# Changing a nanobody step by step against PduH

The surface covered by the binder in this example is made of helix, strand and loop, with aromatic, aliphatic and charged side chains lying close together. It belongs to the propanediol utilization protein PduH from Eubacteriales, and the sequence used may be a single domain of that protein.

Target sequence: MNASQIAMTKPTVHVLCSPDVPEKAFWQLLYGMEEEGIPCETWTKMEGDALSMAWEGAQASRLGVGVGMDGQDAVLHVSKFDFGQPLFRIPVRSAGQVRILGANAARLVKKLPLKPLEGR

Starting nanobody (VHH): QVQLQESGGGLVQTGGSLRLSCKASGRTFSDASVAWSRQAPGKQREFVASINWKDGSTYYSGSVKGRFTVSRDNAKETVYLQMNDLKPEDSAVYYCAAMVVERRGDEDKLKFYWGRGTQVTVSS

The two are predicted to dock like this:
Amino acid sequence: MNASQIAMTKPTVHVLCSPDVPEKAFWQLLYGMEEEGIPCETWTKMEGDALSMAWEGAQASRLGVGVGMDGQDAVLHVSKFDFGQPLFRIPVRSAGQVRILGANAARLVKKLPLKPLEGR
Amino acid sequence: QVQLQESGGGLVQTGGSLRLSCKASGRTFSDASVAWSRQAPGKQREFVASINWKDGSTYYSGSVKGRFTVSRDNAKETVYLQMNDLKPEDSAVYYCAAMVVERRGDEDKLKFYWGRGTQVTVSS
């Protein structure tokens, strides 16, 4: 089953991005998530910061996992967490960490051990 | 549906050049951002280069900057990766991927398409 068929038939991680997200960071997130085989759906938002978008995505996702990205941060959130206490918050310009953040979003869904991530 | 096809891979000697192509079929594709990535055996897939759909801005990884050039020919619906001064470390399967924006009122949805890859092998 290819990634396109998986995306069409399964619930997804939700990724919300502001227009000022560096394109390289966006591709790194996707590579991390694709390596773990979990589909995502991505939207751009004109308003909100990484935290609020990650929380919104987590609430809307049937998988309960959301990622938000703005020009400063990338945030991984979970639907059961309090708004102000995301699972991870890292600088969006740290390409290696953003890739790991994407992998960890997928690993949360699969209930696998998370990869080490230096941010908060 | 959009299908991506990479071509132009092959065997080349150290110091040589290749030009890879990524062509979309099925639909007009000129408003897509395209990224090249590569994966060598036993290594993670790494970002190589990208070109933005809006303004044509390009970005490169440090390992290829100055040697590789990404470009777009909208009339041919094709994105190229010109690879010069190739090194054995550049040997990998090269993939293109496209991000297409779908307008949905106040927020846009992003669709992603992935190519199958083309092998580049750089010999000593």
């Amino acid at each position: 089953m290819n990634a396109s068929q998986i995306a069409m038939t399964k619930p997804t991680v939700h990724v919300l991005c502001s227009p000022d997200v560096p394109e390289k960071a966006f591709w790194q997130l996707l590579y991390g998530m694709e390596e773990e085989g979990i589909p995502c759906e991505t939207w751009t938002k004109m308003e909100g910061d990484a935290l609020s978008m990650a929380w919104e995505g987590a609430q809307a996702s049937r998988l309960g996992v959301g990622v938000g990205m703005d020009g400063q941060d990338a945030v991984l959130h979970v639907s059961k967490f309090d708004f102000g206490q995301p699972l991870f918050r890292i600088p969006v310009r740290s390409a290696g960490q953003v890739r790991i953040l994407g992998a960890n979003a997928a690993r949360l869904v699969k209930k696998l051990p998370l990869k080490p991530l230096e941010g908060r | 549906q959009v299908q991506l096809q990479e071509s132009g891979g092959g065997l080349v000697q150290t110091g040589g050049s290749l030009r890879l192509s990524c062509k979309a079929s099925g639909r007009t594709f000129s408003d897509a951002s395209v990224a090249w990535s590569r994966q060598a055996p036993g290594k993670q897939r790494e970002f190589v280069a990208s070109i933005n759909w809006k303004d044509g801005s390009t970005y490169y990884s440090g390992s290829v900057k100055g040697r590789f050039t990404v470009s777009r020919d909208n009339a041919k619906e094709t994105v190229y990766l010109q690879m010069n001064d190739l090194k054995p470390e550049d040997s990998a399967v090269y993939y293109c991927a496209a991000m297409v924006v779908e307008r949905r009122g106040d927020e846009d949805k992003l669709k992603f398409y992935w190519g199958r890859g083309t092998q580049v092998t750089v010999s000593s």

All structures and binding outcomes here are computed predictions, not measurements. Residues are numbered sequentially along each chain, without an antibody numbering scheme. Each step alters the parent sequence, meaning the best design so far, and is judged against it. The starting nanobody has no reliably predicted position on the target.

## Step 1: M99I

The predicted effect of M99I on binding, judged against the parent sequence, is neutral. A flexible methionine in CDR3 becomes a branched isoleucine, but neither version settles on the target, so there are no contacts to compare. The change is not kept.

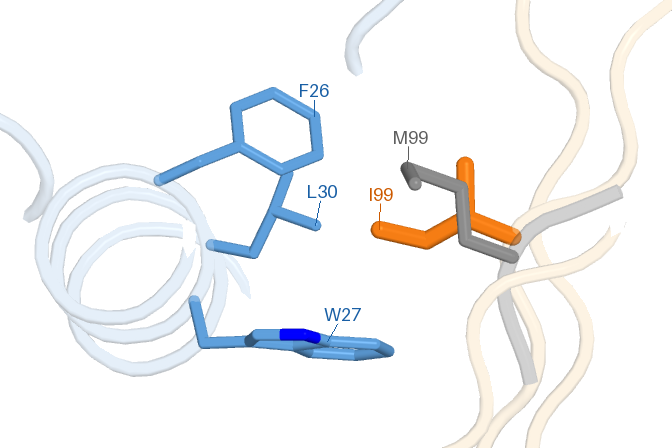
M99I near target Phe26, Trp27 and Leu30, with the old side chain in gray, the new one in orange and target residues in blue. Only one of the repeated predictions is pictured each time, with dashes for its possible hydrogen bonds; some don't hold up in repeat predictions, and the text doesn't count them.

## Step 2: N52R

For N52R, the prediction is probably no real difference in affinity. Replacing a small amide in CDR2 with a long, positive side chain leaves the binder's position unresolved. Asn52 stays.

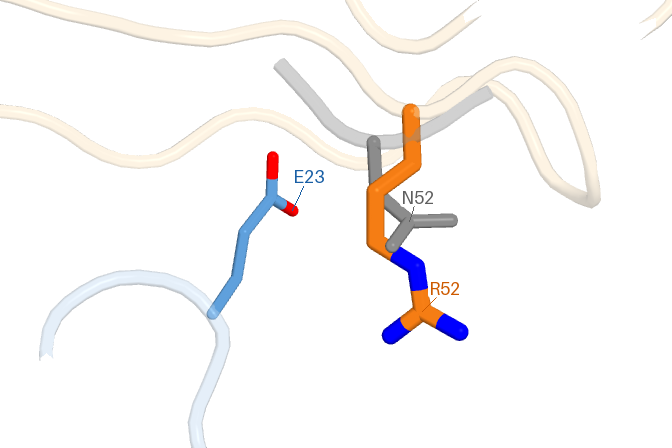
N52R shown with target Glu23.

## Step 3: A98F

Following A98F, the modelled complex shows impaired binding. The change puts a large ring in place of a methyl group near the start of CDR3. With no dependable placement before or after, contacts cannot explain the loss. Ala98 stays.

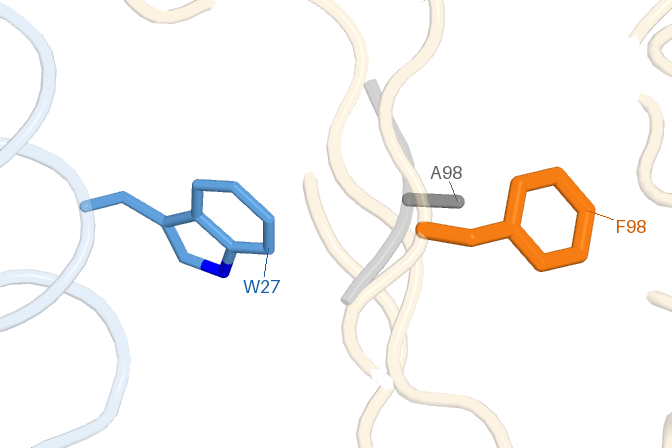
A98F shown with target Trp27.

## Step 4: S50V

According to the prediction, the S50V variant binds worse than the parent sequence. This CDR2 position loses a hydroxyl and gains hydrophobic bulk, but the binding geometry remains too uncertain to say which matters. Ser50 stays.

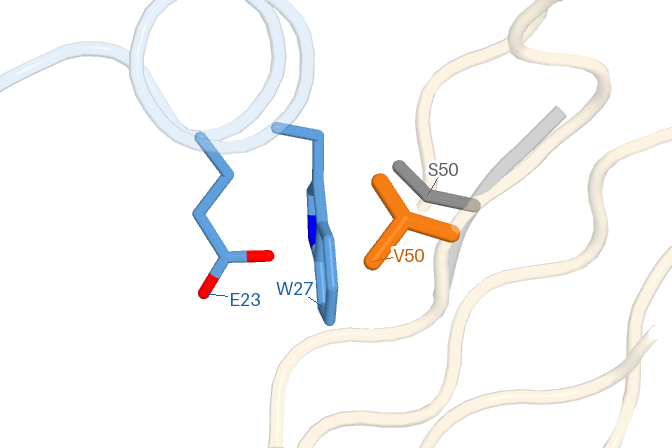
S50V shown with target Glu23 and Trp27.

## Step 5: I51S

The I51S variant is expected to be about as good a binder as the parent sequence. A hydrophobic CDR2 residue becomes small and polar, and still no clear complex emerges. The change is set aside.

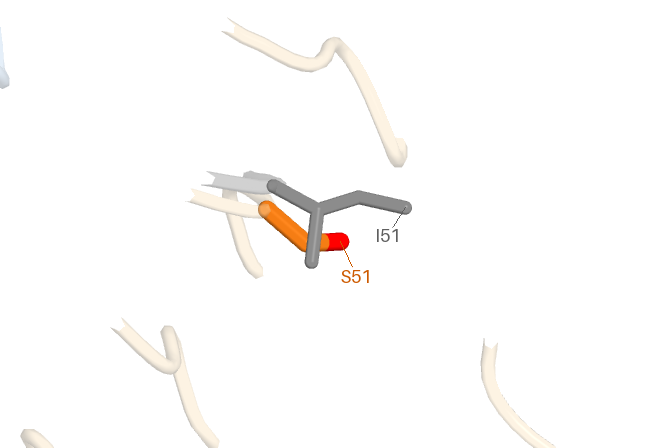
I51S, with no target residue close enough to draw.

## Step 6: A35S, N52D and L110D

The combined effect of A35S, N52D and L110D is a reduction in predicted binding. They add a hydroxyl to CDR1 and a negative charge each to CDR2 and CDR3. There are no reliable contacts to inspect, and the loss cannot be assigned to any one change. All three are dropped.

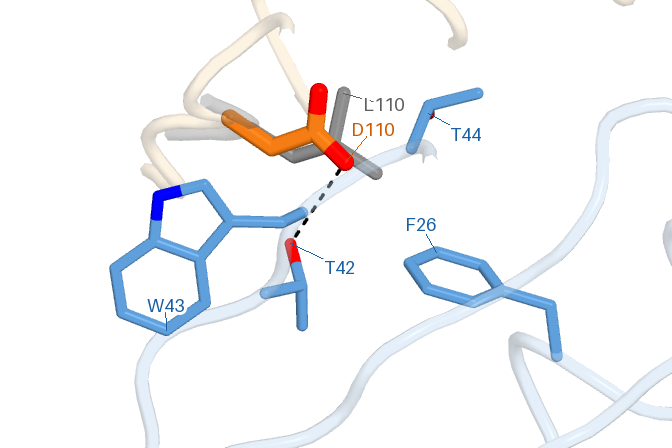
L110D shown with target Phe26, Thr42, Trp43 and Thr44.

## Step 7: E107L

For E107L, the prediction is a probable gain in affinity. The binder now takes up a well-defined position, with Leu107 of CDR3 resting against target Trp43 and Lys45.

Tryptophan offers a broad ring face, and lysine has a hydrocarbon stem beneath its charged tip. Leucine plausibly suits both better than glutamate, whose carboxylate is costly to withdraw from water. The E107L variant becomes the parent sequence.

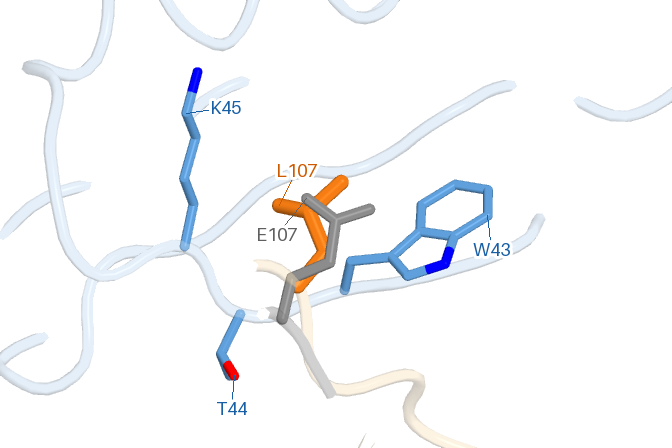
E107L shown with target Trp43, Thr44 and Lys45.

## Step 8: S50Y, Y59Q and K109M

Following S50Y, Y59Q and K109M, the modelled complex shows severely impaired binding. In the parent sequence, Ser50 of CDR2 grazes target Glu23 and Trp27, and Tyr59, also in CDR2, just reaches Glu23. Lys109 of CDR3 lies against target Glu41 and Trp43 and forms a salt bridge with Glu41.

The variant no longer has a reliable placement. Methionine cannot supply that salt bridge, and tyrosine may crowd position 50, but this step cannot separate the causes. None of the changes is kept.

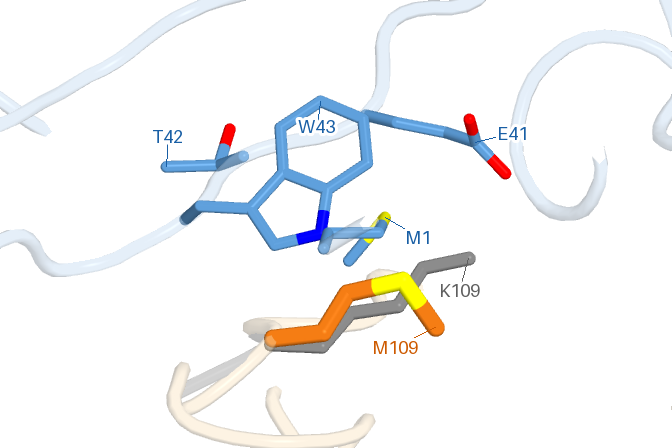
K109M shown with target Met1, Glu41, Thr42 and Trp43.

## Step 9: K109Y

According to the prediction, the K109Y variant binds worse than the parent sequence. This time position 109 changes alone, and the defined binding geometry again disappears. Lysine can lay its stem along target Trp43 while pairing its charge with Glu41. Tyrosine is neutral and more rigid, so it probably cannot do both jobs. Lys109 stays.

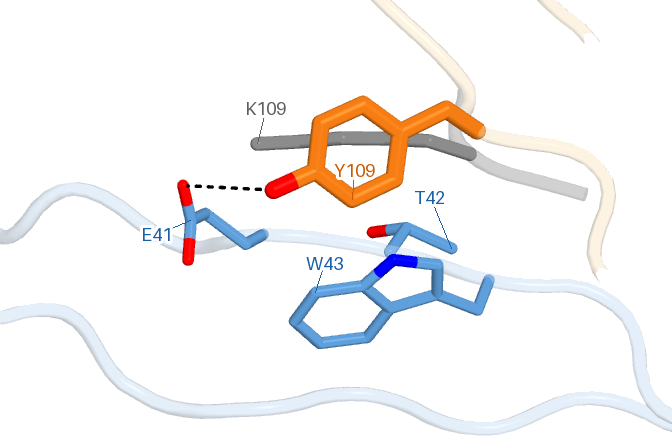
K109Y shown with target Glu41, Thr42 and Trp43.

## Step 10: Y59R

The Y59R variant is expected to be a worse binder than the parent sequence. Where Tyr59 only brushes target Glu23, Arg59 presses against it and forms a salt bridge. Binder Ser50 also gains a hydrogen bond to Glu23, and binder Gln44 meets target Arg99.

However, Phe47 of the binder's framework loses its contact with target Trp27. That aromatic packing may be worth more than the new polar contacts, which shows why a salt bridge must be weighed along with the rest of the interface. Tyr59 stays.

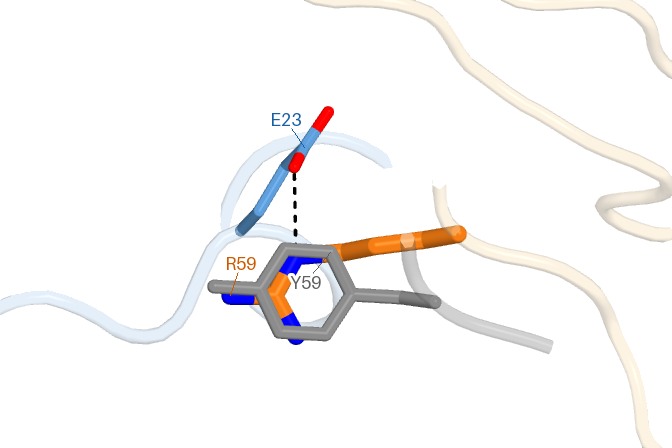
Y59R shown with target Glu23.

## Step 11: F112I

The predicted effect of F112I on binding is an improvement over the parent sequence. In CDR3, Phe112 contacts target Phe26, Trp27, Leu30 and Thr42. The smaller Ile112 keeps Phe26 and Leu30, while nearby binder Leu110 gains packing against target Trp43.

A likely reading is that isoleucine remains hydrophobic enough for this helical patch while giving the loop room to settle against the neighboring strand. F112I is carried forward.

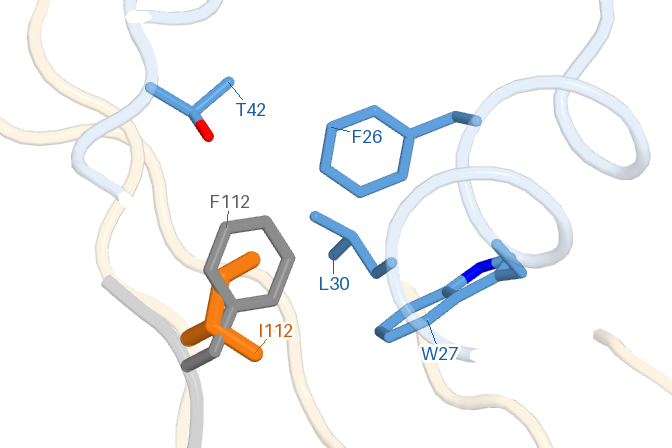
F112I shown with target Phe26, Trp27, Leu30 and Thr42.

## Step 12: M99R

For M99R, the prediction is a large gain in affinity. Binder Met99 lies against target Phe26 and Trp27. Arginine preserves that packing and adds a salt bridge to target Glu23, which also gains a hydrogen bond from binder Ser33. Contacts of binder Phe47 with target Tyr31, and of binder Leu110 with target Thr44, are lost.

Arginine seems to suit a site where aromatic rings sit beside an acid: its long side chain covers the rings and delivers a positive charge to the carboxylate. The M99R variant becomes the parent sequence.

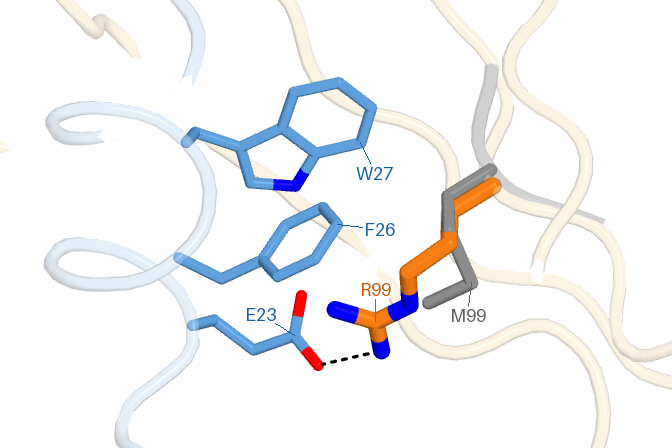
M99R shown with target Glu23, Phe26 and Trp27.

## Step 13: A35I

Following A35I, the modelled complex shows greatly impaired binding. Both alanine and isoleucine at this CDR1 position touch target Trp27, but the surroundings shift. Binder Ser37 loses target Tyr31, binder Trp114 loses target Leu30, and binder Tyr59 moves from target Glu23 to Lys24. A new hydrogen bond from binder Gln44 to target Glu35 does not compensate.

The larger side chain probably acts as a wedge, holding the framework away from the helix. Ala35 stays.

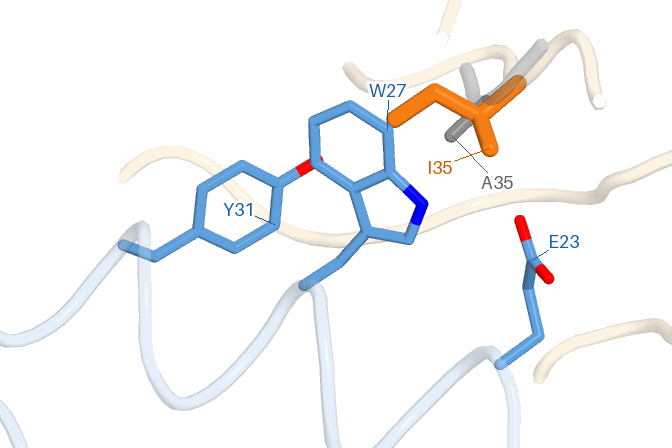
A35I shown with target Glu23, Trp27 and Tyr31.

## Step 14: K54T

According to the prediction, the K54T variant binds much as the parent sequence does. Neither residue at this CDR2 position makes a lasting contact with the target, which probably explains why length and charge matter little here. Lys54 stays.

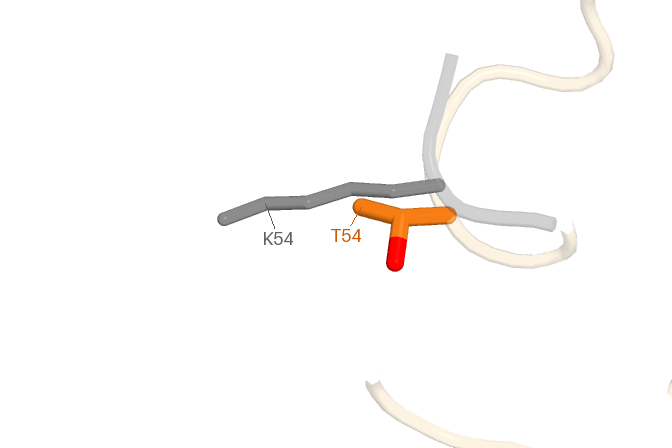
K54T, with no target residue near enough to be shown.

## Step 15: R99M, L107I and K109R

The variant with R99M, L107I and K109R is expected to be a far worse binder than the parent sequence. Ile107 still meets target Trp43 and Lys45, and Arg109 retains the salt bridge to target Glu41 and the packing on Trp43. Met99 covers target Phe26 and Trp27 but cannot pair with Glu23, although binder Asn52 gains a hydrogen bond to that acid. Binder Phe47 trades target Lys24 for Tyr31, and binder Leu110 regains target Thr44.

Since R99M reverses the gain of step 12, it is the likeliest cause, but the other two changes are not tested alone. All three are dropped.

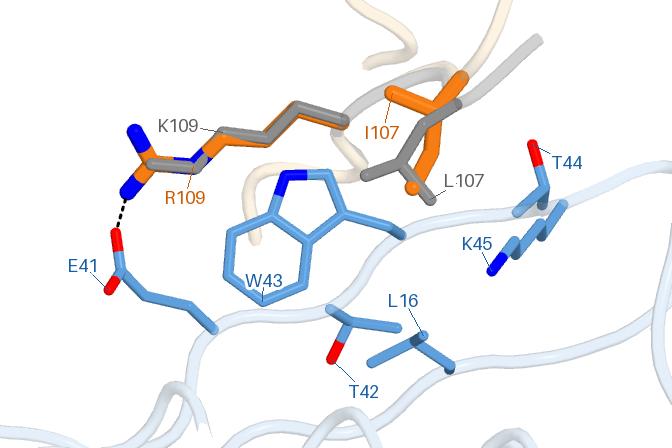
K109R and L107I shown with target Leu16, Glu41, Thr42, Trp43, Thr44 and Lys45.

## Step 16: A35F, R99K and L107K

The combined effect of A35F, R99K and L107K is a large reduction in predicted binding. Binder Phe35 reaches target Glu23 as well as Trp27. Binder Lys99 keeps the Glu23 salt bridge and the Phe26 contact but loses Trp27. Binder Lys107 stays against target Trp43 and Lys45 and adds a salt bridge to target Glu56.

As with A35I, binder Ser37 and Trp114 lose target Tyr31 and Leu30, and binder Gln44 bonds to target Glu35. The resemblance suggests crowding at position 35, though either lysine could contribute to the loss. The parent sequence is retained.

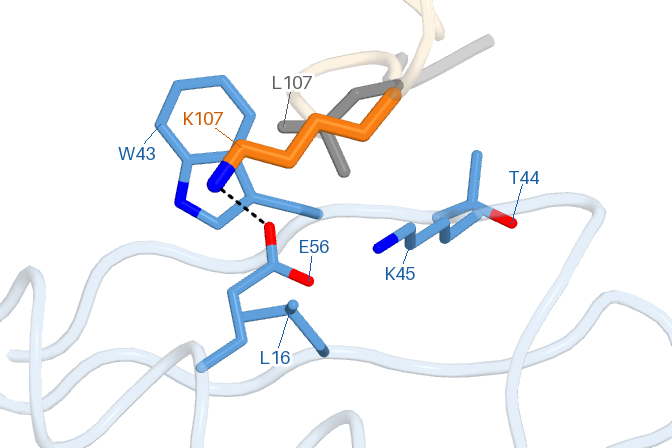
L107K shown with target Leu16, Trp43, Thr44, Lys45 and Glu56.

## Step 17: R99L

For R99L, the prediction is a large loss in affinity. Leucine keeps the packing against target Phe26 and Trp27 but gives up the Glu23 salt bridge. Binder Ile112 also loses target Phe26 and binder Gln44 loses target Arg99, while binder Phe47 regains target Tyr31.

Like methionine, leucine serves only the hydrophobic part of this site, which supports the inference that the charge pair matters. The binder keeps Arg99.

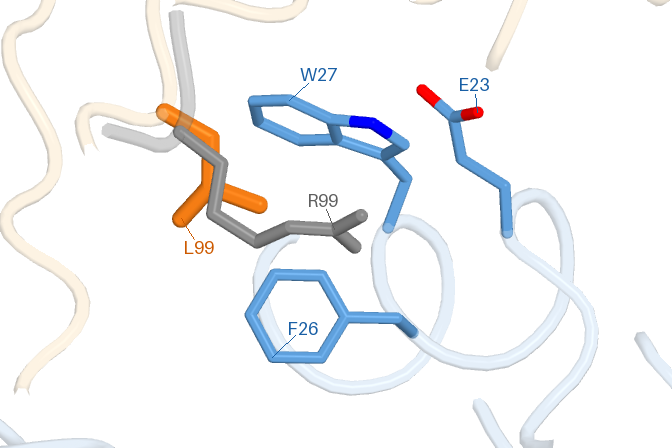
R99L shown with target Glu23, Phe26 and Trp27.

## Step 18: S33T, V101T and K111R

Following S33T, V101T and K111R, the modelled complex shows improved binding. In CDR1, Ser33 hydrogen-bonds to target Glu23, whereas Thr33 only lightly touches Glu23 and Trp27. Positions 101 and 111 in CDR3 make no persistent target contact before or after.

The contacts do not explain the gain, and no single change can be credited. All three are carried forward.

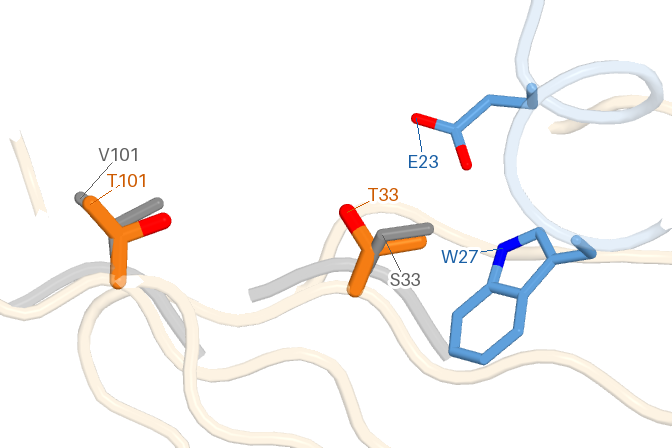
S33T and V101T shown with target Glu23 and Trp27.

## The resulting design

The best design carries S33T, M99R, V101T, E107L, K111R and F112I. It is predicted to bind far better than the starting nanobody, through a confidently modelled interface.

Final sequence: QVQLQESGGGLVQTGGSLRLSCKASGRTFSDATVAWSRQAPGKQREFVASINWKDGSTYYSGSVKGRFTVSRDNAKETVYLQMNDLKPEDSAVYYCAARVTERRGDLDKLRIYWGRGTQVTVSS

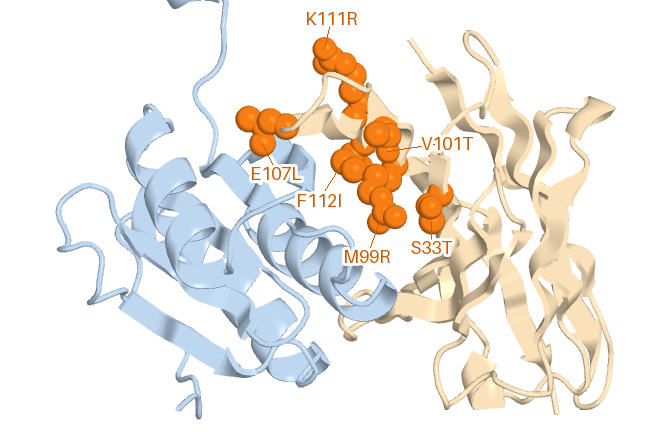
The whole final complex, with the target in pale blue, the binder in pale orange and side chains that differ from the start as orange spheres.

## What this target wants from a binder

Along the target's strand and adjoining loop, the predictions favor an extended CDR3. The backbones of binder Asp106, Asp108 and Leu110 hydrogen-bond to those of target Met46, Thr44 and Thr42, respectively. Beside this pairing, they favor leucine at 107 against target Leu16, Trp43 and Lys45, and a long, positive side chain at 109, here lysine, spanning target Trp43 and Glu41.

On the helix, they favor arginine at binder position 99, which both covers target Phe26 and Trp27 and pairs with Glu23. Position 112 does better with isoleucine than phenylalanine, and in the final model it meets target Phe26, Trp27 and Leu30. A small residue at 35 appears to let the framework sit close, with binder Phe47 on target Lys24 and Trp27, and binder Ser37, Arg45 and Trp114 around target Tyr31.

The predictions argue against bulk at binder position 35, a purely hydrophobic residue at 99, glutamate at 107, loss of the positive charge at 109 and arginine at 59. A new salt bridge is favored here when the packing around it is largely preserved.